A binder to this site on the Replication initiator A N-terminal domain-containing protein from Staphylococcus faced a mixed chemical problem. Isoleucines lay among charged side chains and backbone polar groups, so covering the greasy surface risked taking water away from groups that needed hydrogen-bond partners. All structures and outcomes described here were computed by a model, and none was measured in an experiment.

Target sequence: MGQPNTKHFVIDKILFEKEEYRSLSDGAKLTYGILDDYIKVAIDNKWIDQDGIYIWISSEQLGYILNKSNNTVSKIKKELEEVGLLKQKRVGRSQPNKLYIAEPTE

Starting nanobody: EVQLVESGGGLVQPGGSLRLSCAASDYPLSYLTVGWYRQAPGKGREFVAAITRDDTTLYADSVKGRFTISRDNSKNTVYLQMNSLRAEDTAVYYCAASLGRSTLLKYWGQGTQVTVSS

Predicted complex (target, then binder):
């Protein structure tokens, strides 16, 4: 069921309201919505381990979606990690990191 | 703060059945993705089954067809029905949850022992 929301991404208003999230770049806020949309893809592919459901998408693929460089995607992921909205786990050489997202908190 | 309490473990013969329960006391279970994990002696913790907020279910290949995860929101409880139990299912079973749309598991129960033995 990763396809029902293929027409749009949802952006959480709290990313514009809570002080710790307001510092996120526009690209980081958008990327969070893209990753949230990919949860359905992760479920369909059975991407789940002992840390939870992971989104397994490369920086190159995220860059294609955003029309941004790998360096920009890397910075965006760091922004999201710094505010606790993203965790990354290394899998191995030439493989994308596993990405876990967290619900924004009030 | 979400608190999870497992119950229903015990000793059972091969081929037998058990039903595990995971009750949440301080948070609506309908807002949680809930998973069952297990850990056998000398092994890492491994995924068993999960149910998302919209009742999509996931199963490890080793338990598919034998275990069923379900949710009863009126009792704020998730169940794991374990049928056709085998010796290799012996483990401590943990209930775990993530909040809302979070995919990272944050809350863990204390575990309940399941022993499958003649």
């Amino acid at each position: 069921m990763g396809q029902p929301n293929t027409k749009h991404f949802v952006i959480d208003k709290i990313l514009f309201e809570k002080e710790e999230y307001r510092s996120l770049s526009d690209g980081a806020k958008l990327t969070y919505g893209i990753l949230d949309d990919y949860i359905k893809v992760a479920i369909d592919n059975k991407w789940i381990d002992q840390d939870g459901i992971y989104i397994w998408i490369s920086s190159e693929q995220l860059g294609y979606i955003l029309n941004k460089s790998n360096n920009t995607v890397s910075k965006i992921k760091k922004e999201l990690e710094e505010v606790g909205l993203l965790k990354q786990k290394r899998v191995g050489r030439s493989q994308p990191n596993k990405l876990y997202i967290a619900e924004p908190t009030e | 703060e979400v608190q999870l309490v497992e119950s229903g473990g015990g000793l059972v013969q091969p081929g037998g059945s058990l039903r595990l329960s995971c009750a949440a006391s301080d948070y609506p279970l309908s807002y949680l993705t809930v998973g069952w994990y297990r850990q056998a002696p000398g092994k890492g913790r491994e995924f068993v089954a999960a149910i998302t907020r919209d009742d999509t279910t996931l199963y490890a290949d080793s338990v598919k067809g034998r275990f069923t995860i379900s949710r009863d929101n009126s009792k704020n409880t998730v169940y794991l029905q374990m049928n056709s139990l085998r010796a290799e299912d012996t483990a401590v079973y943990y209930c775990a949850a993530s909040l809302g749309r979070s995919t990272l598991l944050k809350y863990w129960g204390q575990g309940t022992q399941v022993t499958v033995s003649s």

Residues were numbered sequentially along each chain, without an antibody numbering scheme. At the start, binder residues 101 to 105 in CDR3 supplied much of the interface, while CDR2 and the framework met the target between I43 and Q50. Each mutant was made from the baseline, the best design up to that point.

The binder change L105Y, in CDR3, was predicted to be helpful. Leucine had rested against target D51 and G52, with a hydrogen bond between its backbone and that of D51. Tyrosine preserved all of this and also reached target Q50, suggesting that a broad ring covered this loop better. The mutant became the baseline.

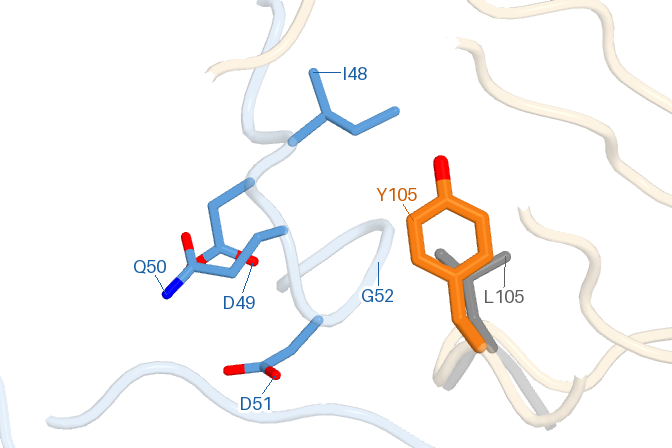
L105Y beside target residues I48 to G52, with the old side chain in gray, the new one in orange and the target's residues in blue. In every panel, a dashed line is a polar contact in that particular model; the text counts only contacts that most of the models share.

In CDR2, L58W was predicted to be very harmful. Leucine had contacted target I43 and K46, and tryptophan extended that patch to I48 and I53. The added contacts did not explain the loss, although the bulky ring may have fitted only with strain. Leucine stayed.

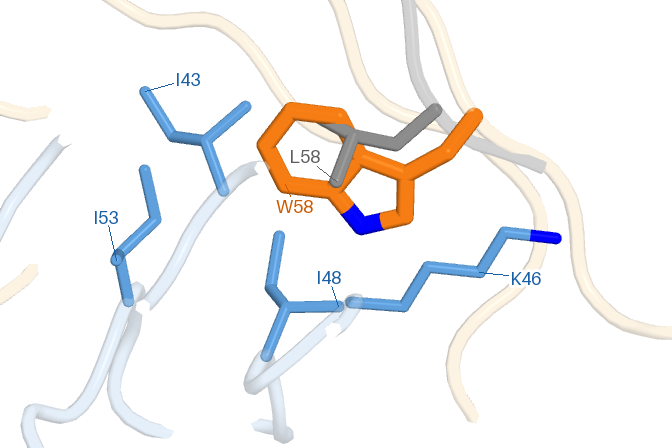
L58W with target I43, K46, I48 and I53.

T103W, in the middle of CDR3, was also predicted to be strongly harmful. Threonine had sat against target I39 and I53 and hydrogen-bonded to the backbone of target I53 and I101, using both its own backbone and its hydroxyl. With tryptophan, the nanobody could not be placed reliably on the target. A large ring probably could not stand in for a small, closely fitted polar group.

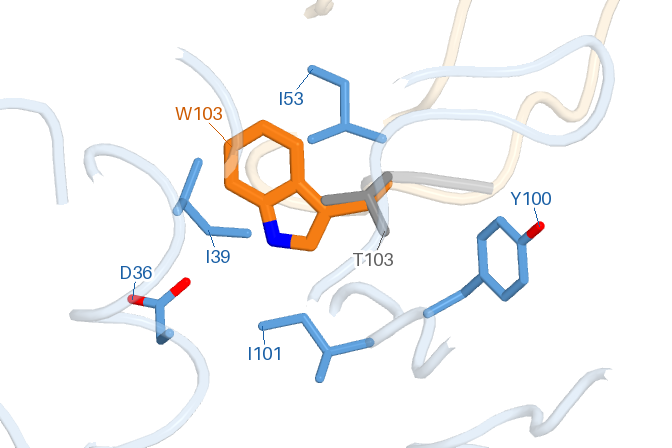
T103W with target D36, I39, I53, Y100 and I101.

Removing a hydroxyl through Y59F, in CDR2, was predicted to be harmless, with no real gain. Either ring only grazed target K46, so the hydroxyl appeared to matter little. The baseline kept its tyrosine.

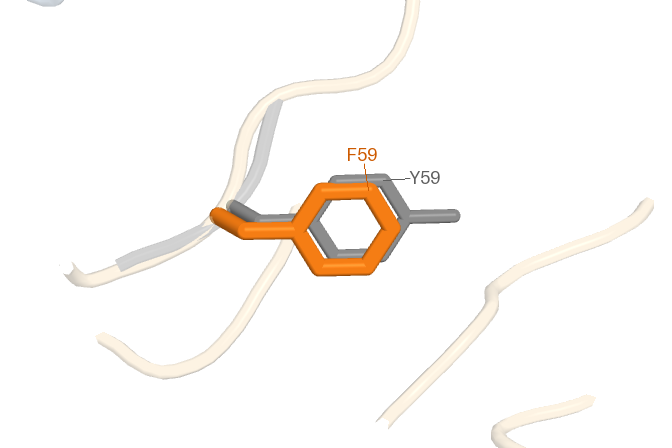
Y59F, with no target residue near enough to be drawn.

A mutant combining A50L and L58I in CDR2 with S102L and T103A in CDR3 was predicted to be very harmful. Binder A50 had only brushed target I48, whereas leucine lay against I48 and I53. Isoleucine at 58 added target I48 to the existing I43 and K46 contacts. Binder L102 spread over target I101, A102 and E103 but gave up serine's hydrogen bond to the E103 backbone. Alanine at 103 retained the backbone pairing while losing the hydroxyl bonds and the contact with target I39, and binder R101 lost its backbone bond to target E103. Extra greasy contact seemed a poor trade for these hydrogen bonds, though no single change could be blamed.

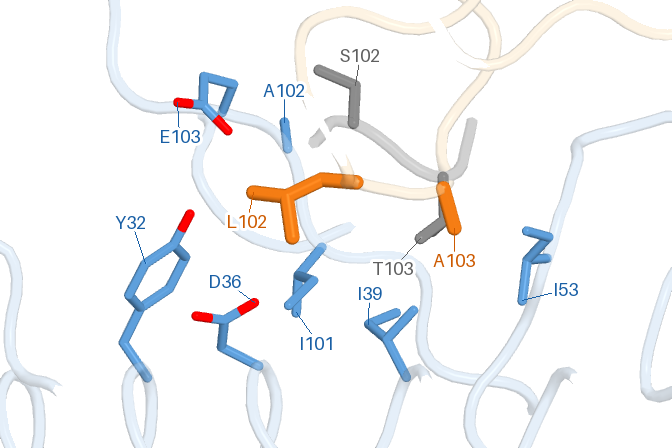
T103A and S102L with target residues including I39, I53, I101, A102 and E103.

Changing CDR3 with R101K, S102L, T103I and L104I was predicted to be severely harmful. In the baseline, binder R101 formed salt bridges with target D12 and D36, and binder L104 lay against target D51, K87 and Y100. The mutant had no dependable bound arrangement. Loss of the hydroxyls at binder positions 102 and 103 was again a plausible cause, but was not isolated.

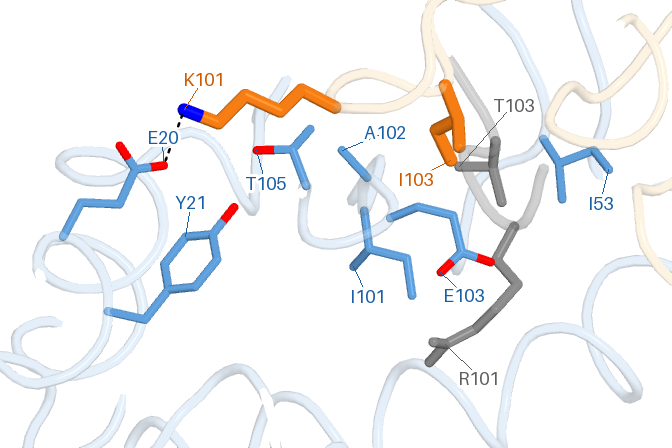
T103I and R101K with target residues including E20, Y21, I53, I101 and E103.

For L58Y, S102Y, T103R and L104M together, the predicted effect was again very harmful. The model could not settle on a complex, leaving no new contacts to interpret. Large side chains had replaced the binder's serine and threonine where they bonded to the target backbone, so crowding there was one possible reason.

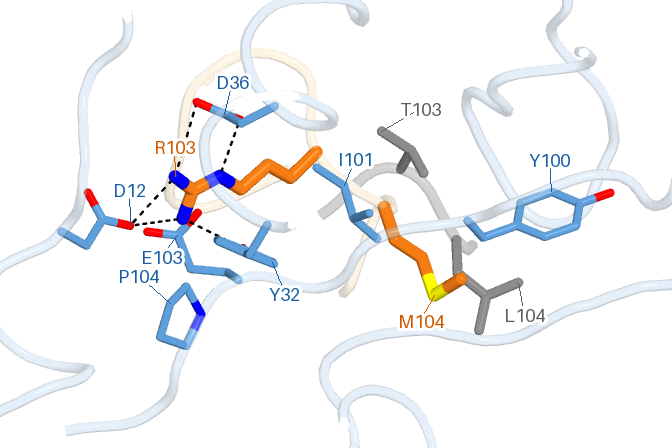
T103R and L104M with target residues including D12, Y32, D36, Y100 and I101.

The CDR2 change T57L was predicted to be harmless, leaving the design about level with the baseline. Neither residue made a lasting contact with the target. Neighbouring binder L58 picked up target I48 without evident benefit, and the change was not kept.

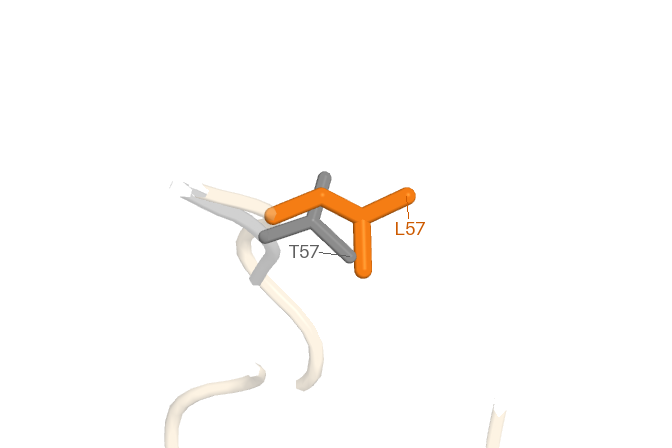
T57L, with no target residue close enough to show.

Pairing T33S in CDR1 with L104K in CDR3 was predicted to be highly harmful. Binder T33 had only skimmed target I53, while L104 had contacted target D51, K87 and Y100. The mutant's placement was uncertain. A lysine near target K87 might have been repelled despite the nearby D51, although a contribution from T33S could not be excluded.

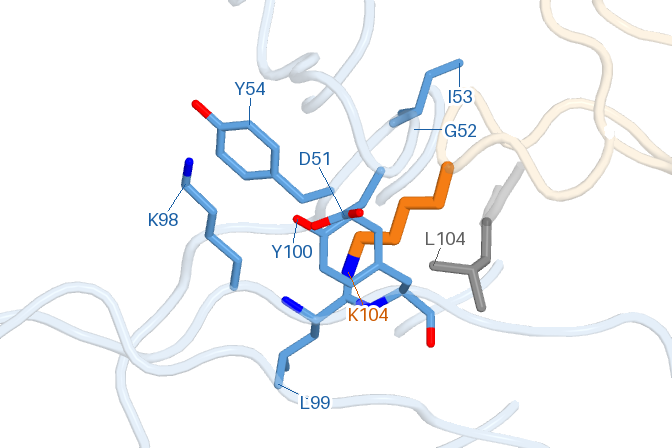
L104K laid onto the earlier design's pose, with target residues including D51, G52, I53, K98 and Y100.

On its own, T103F was predicted to be very harmful. As with tryptophan, no reliable complex emerged. Phenylalanine had no hydroxyl to offer the backbone of target I53 and I101, and was probably too large for the space beside target I39.

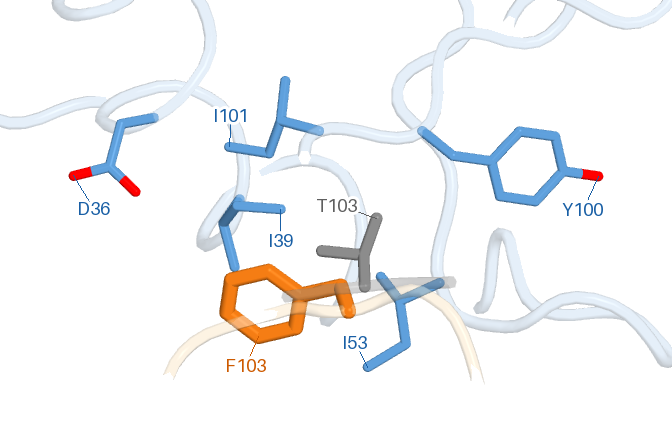
T103F with target D36, I39, I53, Y100 and I101.

The CDR3 mutant carrying L99F, G100L, S102D and L104F was predicted to be strongly harmful. Binder residues 99 and 100 had made only glancing contact with target E103, and the new contacts could not be established. Replacing glycine may have restricted the loop's shape, and aspartate at 102 would have brought a negative charge close to target E103. Neither possibility was tested separately.

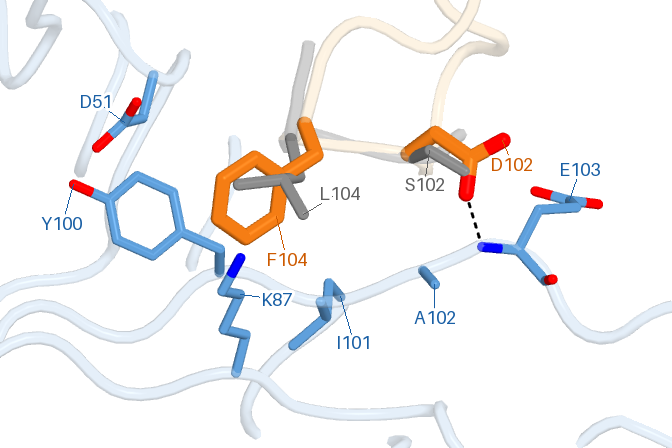
L104F and S102D with target D51, K87 and Y100 to E103.

Together, T33D and Y105F were predicted to be very harmful. Aspartate at 33, like threonine, hardly met target I53. Phenylalanine at 105 shifted to target I48, losing the contacts with Q50, D51 and G52 and the backbone bond to D51. A new salt bridge between binder R101 and target E103 did not compensate. Since the original leucine had held the D51 bond without a hydroxyl, that bond did not strictly need tyrosine, and the new charge at 33 may have contributed.

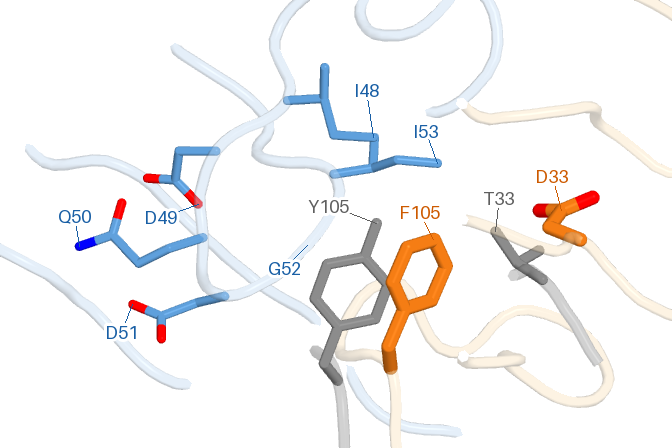
Y105F and T33D with target residues I48 to I53.

Shortening a CDR1 side chain through L29V was predicted to be helpful. Neither leucine nor valine touched the target consistently, so the contacts gave no explanation; an indirect effect on loop shape was possible. V29 joined Y105 in the baseline.

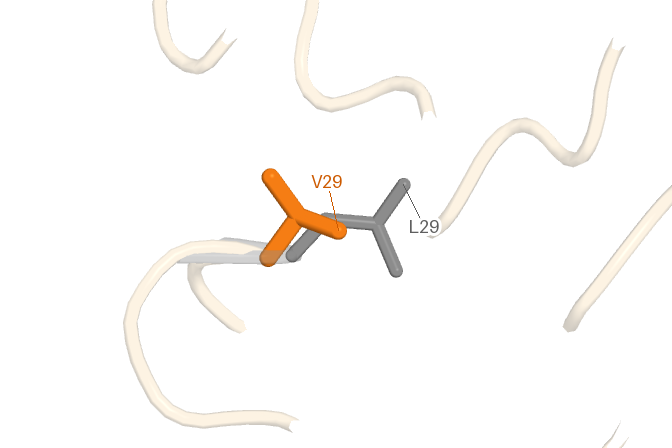
L29V, with no target residue within drawing range.

T103N was predicted to be severely harmful. Asparagine was polar and fairly small, yet the mutant could not be positioned with confidence. This suggested that polarity alone was insufficient, and that the backbone of target I53 and I101 suited the particular reach and geometry of threonine's hydroxyl.

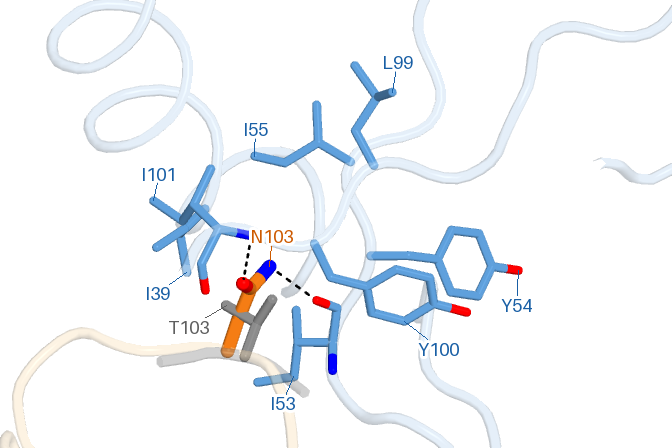
T103N with target residues including I39, I53, Y54, Y100 and I101.

With T52I in CDR2 and S102M in CDR3, the predicted result was very harmful. Binder residue 52 contacted target I43 before and after. Methionine lay along target A102 and E103 but lacked serine's hydrogen bond to the E103 backbone. That loss was the clearest candidate, though the two changes were not separated.

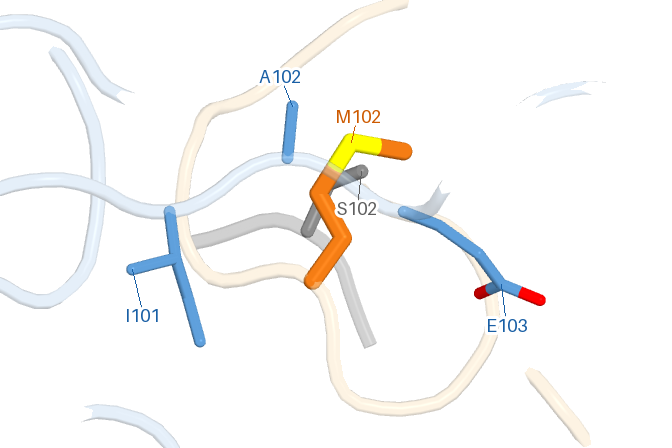
S102M with target I101, A102 and E103.

The combination of T33L and L104Y was predicted to be helpful. Leucine at 33 turned a marginal approach to target I53 into proper hydrophobic contact. Tyrosine at 104 kept the same target partners, D51, K87 and Y100, and a ring with a polar tip plausibly suited that mix of aromatic and charged groups. Either change or both could have produced the gain, and both entered the baseline.

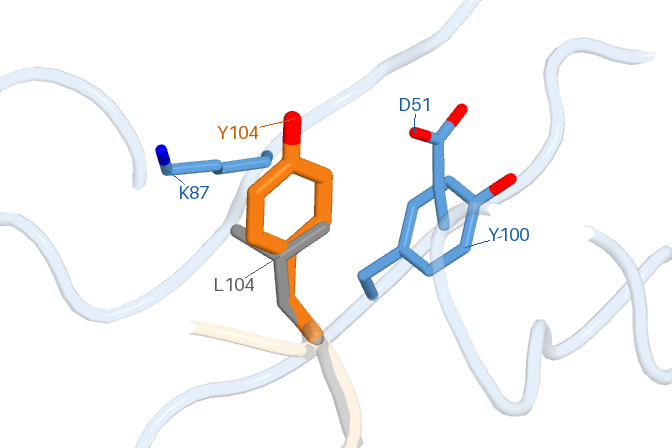
L104Y with target D51, K87 and Y100.

Repeated on this new baseline, T57L was predicted to be harmless and brought no advantage. The position still had no stable contact with the target, and threonine was retained.

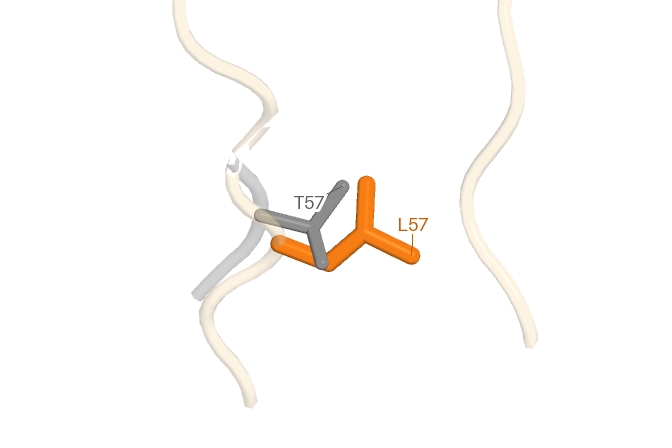
T57L, without any target residue near enough to appear.

A mutant with D55G in CDR2 and L99R, R101K and K106S in CDR3 was predicted to be helpful. Lysine at 101 preserved arginine's salt bridges to target D12 and D36, along with its contact and backbone bond with target E103, and it also settled against target Y32 and D36. Binder R99 only grazed target E103, as leucine had, and positions 55 and 106 still lacked steady contacts. A better fit of lysine among the acidic residues was plausible, but the gain belonged to the set, and all four changes were carried forward.

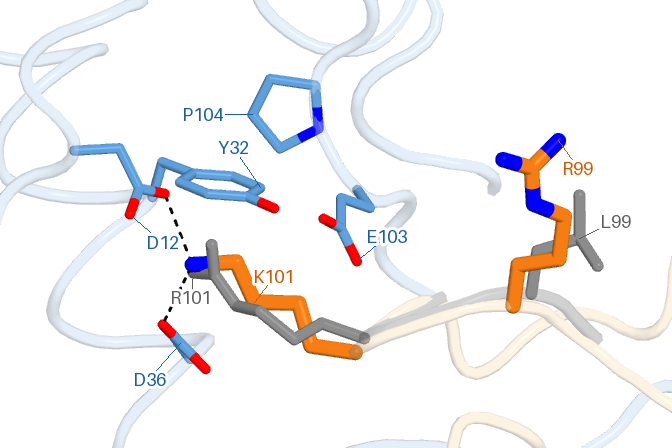
R101K and L99R with target D12, Y32, D36, E103 and P104.

Back in CDR2, Y59S was predicted to be harmless, with essentially no difference from the baseline. Tyrosine's faint contact with target K46 gave way to a hydrogen bond from the serine's backbone to that residue. As with Y59F, the side chain seemed unimportant, and the change was not adopted.

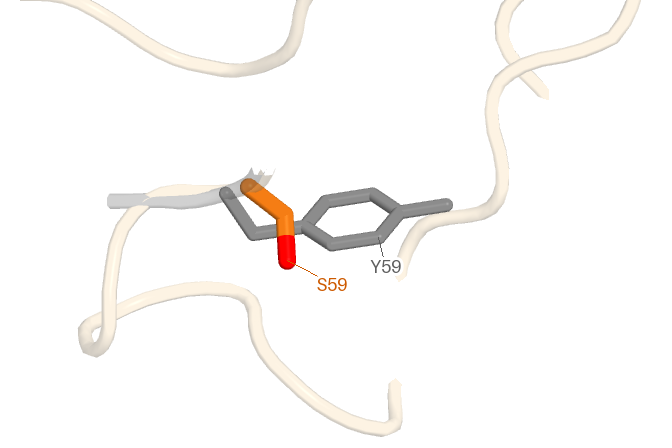
Y59S, with no target residue close enough to be drawn.

The best design overall therefore carried L29V, T33L, D55G, L99R, R101K, L104Y, L105Y and K106S. It was predicted to be far better than the starting nanobody, and its interface was modelled with confidence.

Final sequence: EVQLVESGGGLVQPGGSLRLSCAASDYPVSYLLVGWYRQAPGKGREFVAAITRDGTTLYADSVKGRFTISRDNSKNTVYLQMNSLRAEDTAVYYCAASRGKSTYYSYWGQGTQVTVSS

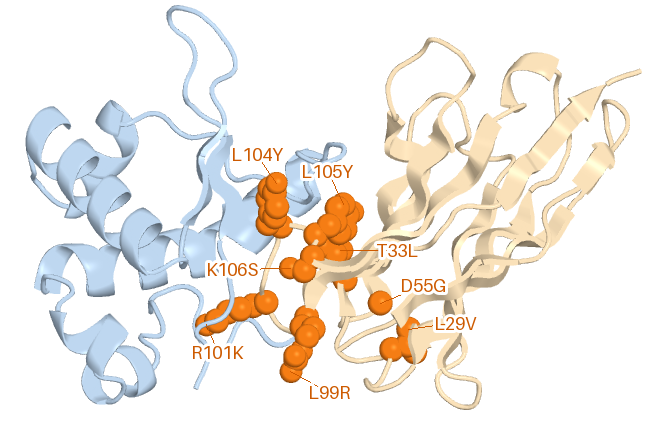
The whole final complex, with the target in pale blue, the binder in pale orange and the side chains that differ from the start as orange spheres.

The predictions favored a binder whose CDR3 residues 101 to 105 carried the interface and hydrogen-bonded along the target backbone. Within that stretch, they favored a positive side chain at 101 facing target D12 and D36, followed by small hydroxyl-bearing residues, serine at 102 and threonine at 103. The case for threonine was the firmest, since serine was only ever replaced alongside other changes. Larger side chains were accommodated further on, with tyrosine at 104 against target D51, K87 and Y100, and tyrosine at 105 over target Q50 to G52. Around this core, binder L33, F47, T52 and L58 supplied nonpolar contact to target I53, I48 and I43, while binder Y37 bonded to the backbone of target D49. Binder positions 57 and 59 tolerated the changes tried but offered no gain.

The predictions argued against replacing binder T103 or putting tryptophan at 58 and, less directly, against bulky or acidic residues at 102, lysine at 104, and aspartate at 33 paired with phenylalanine at 105. Added hydrophobic contact was favored only in designs that also kept the hydrogen bonds to the target backbone.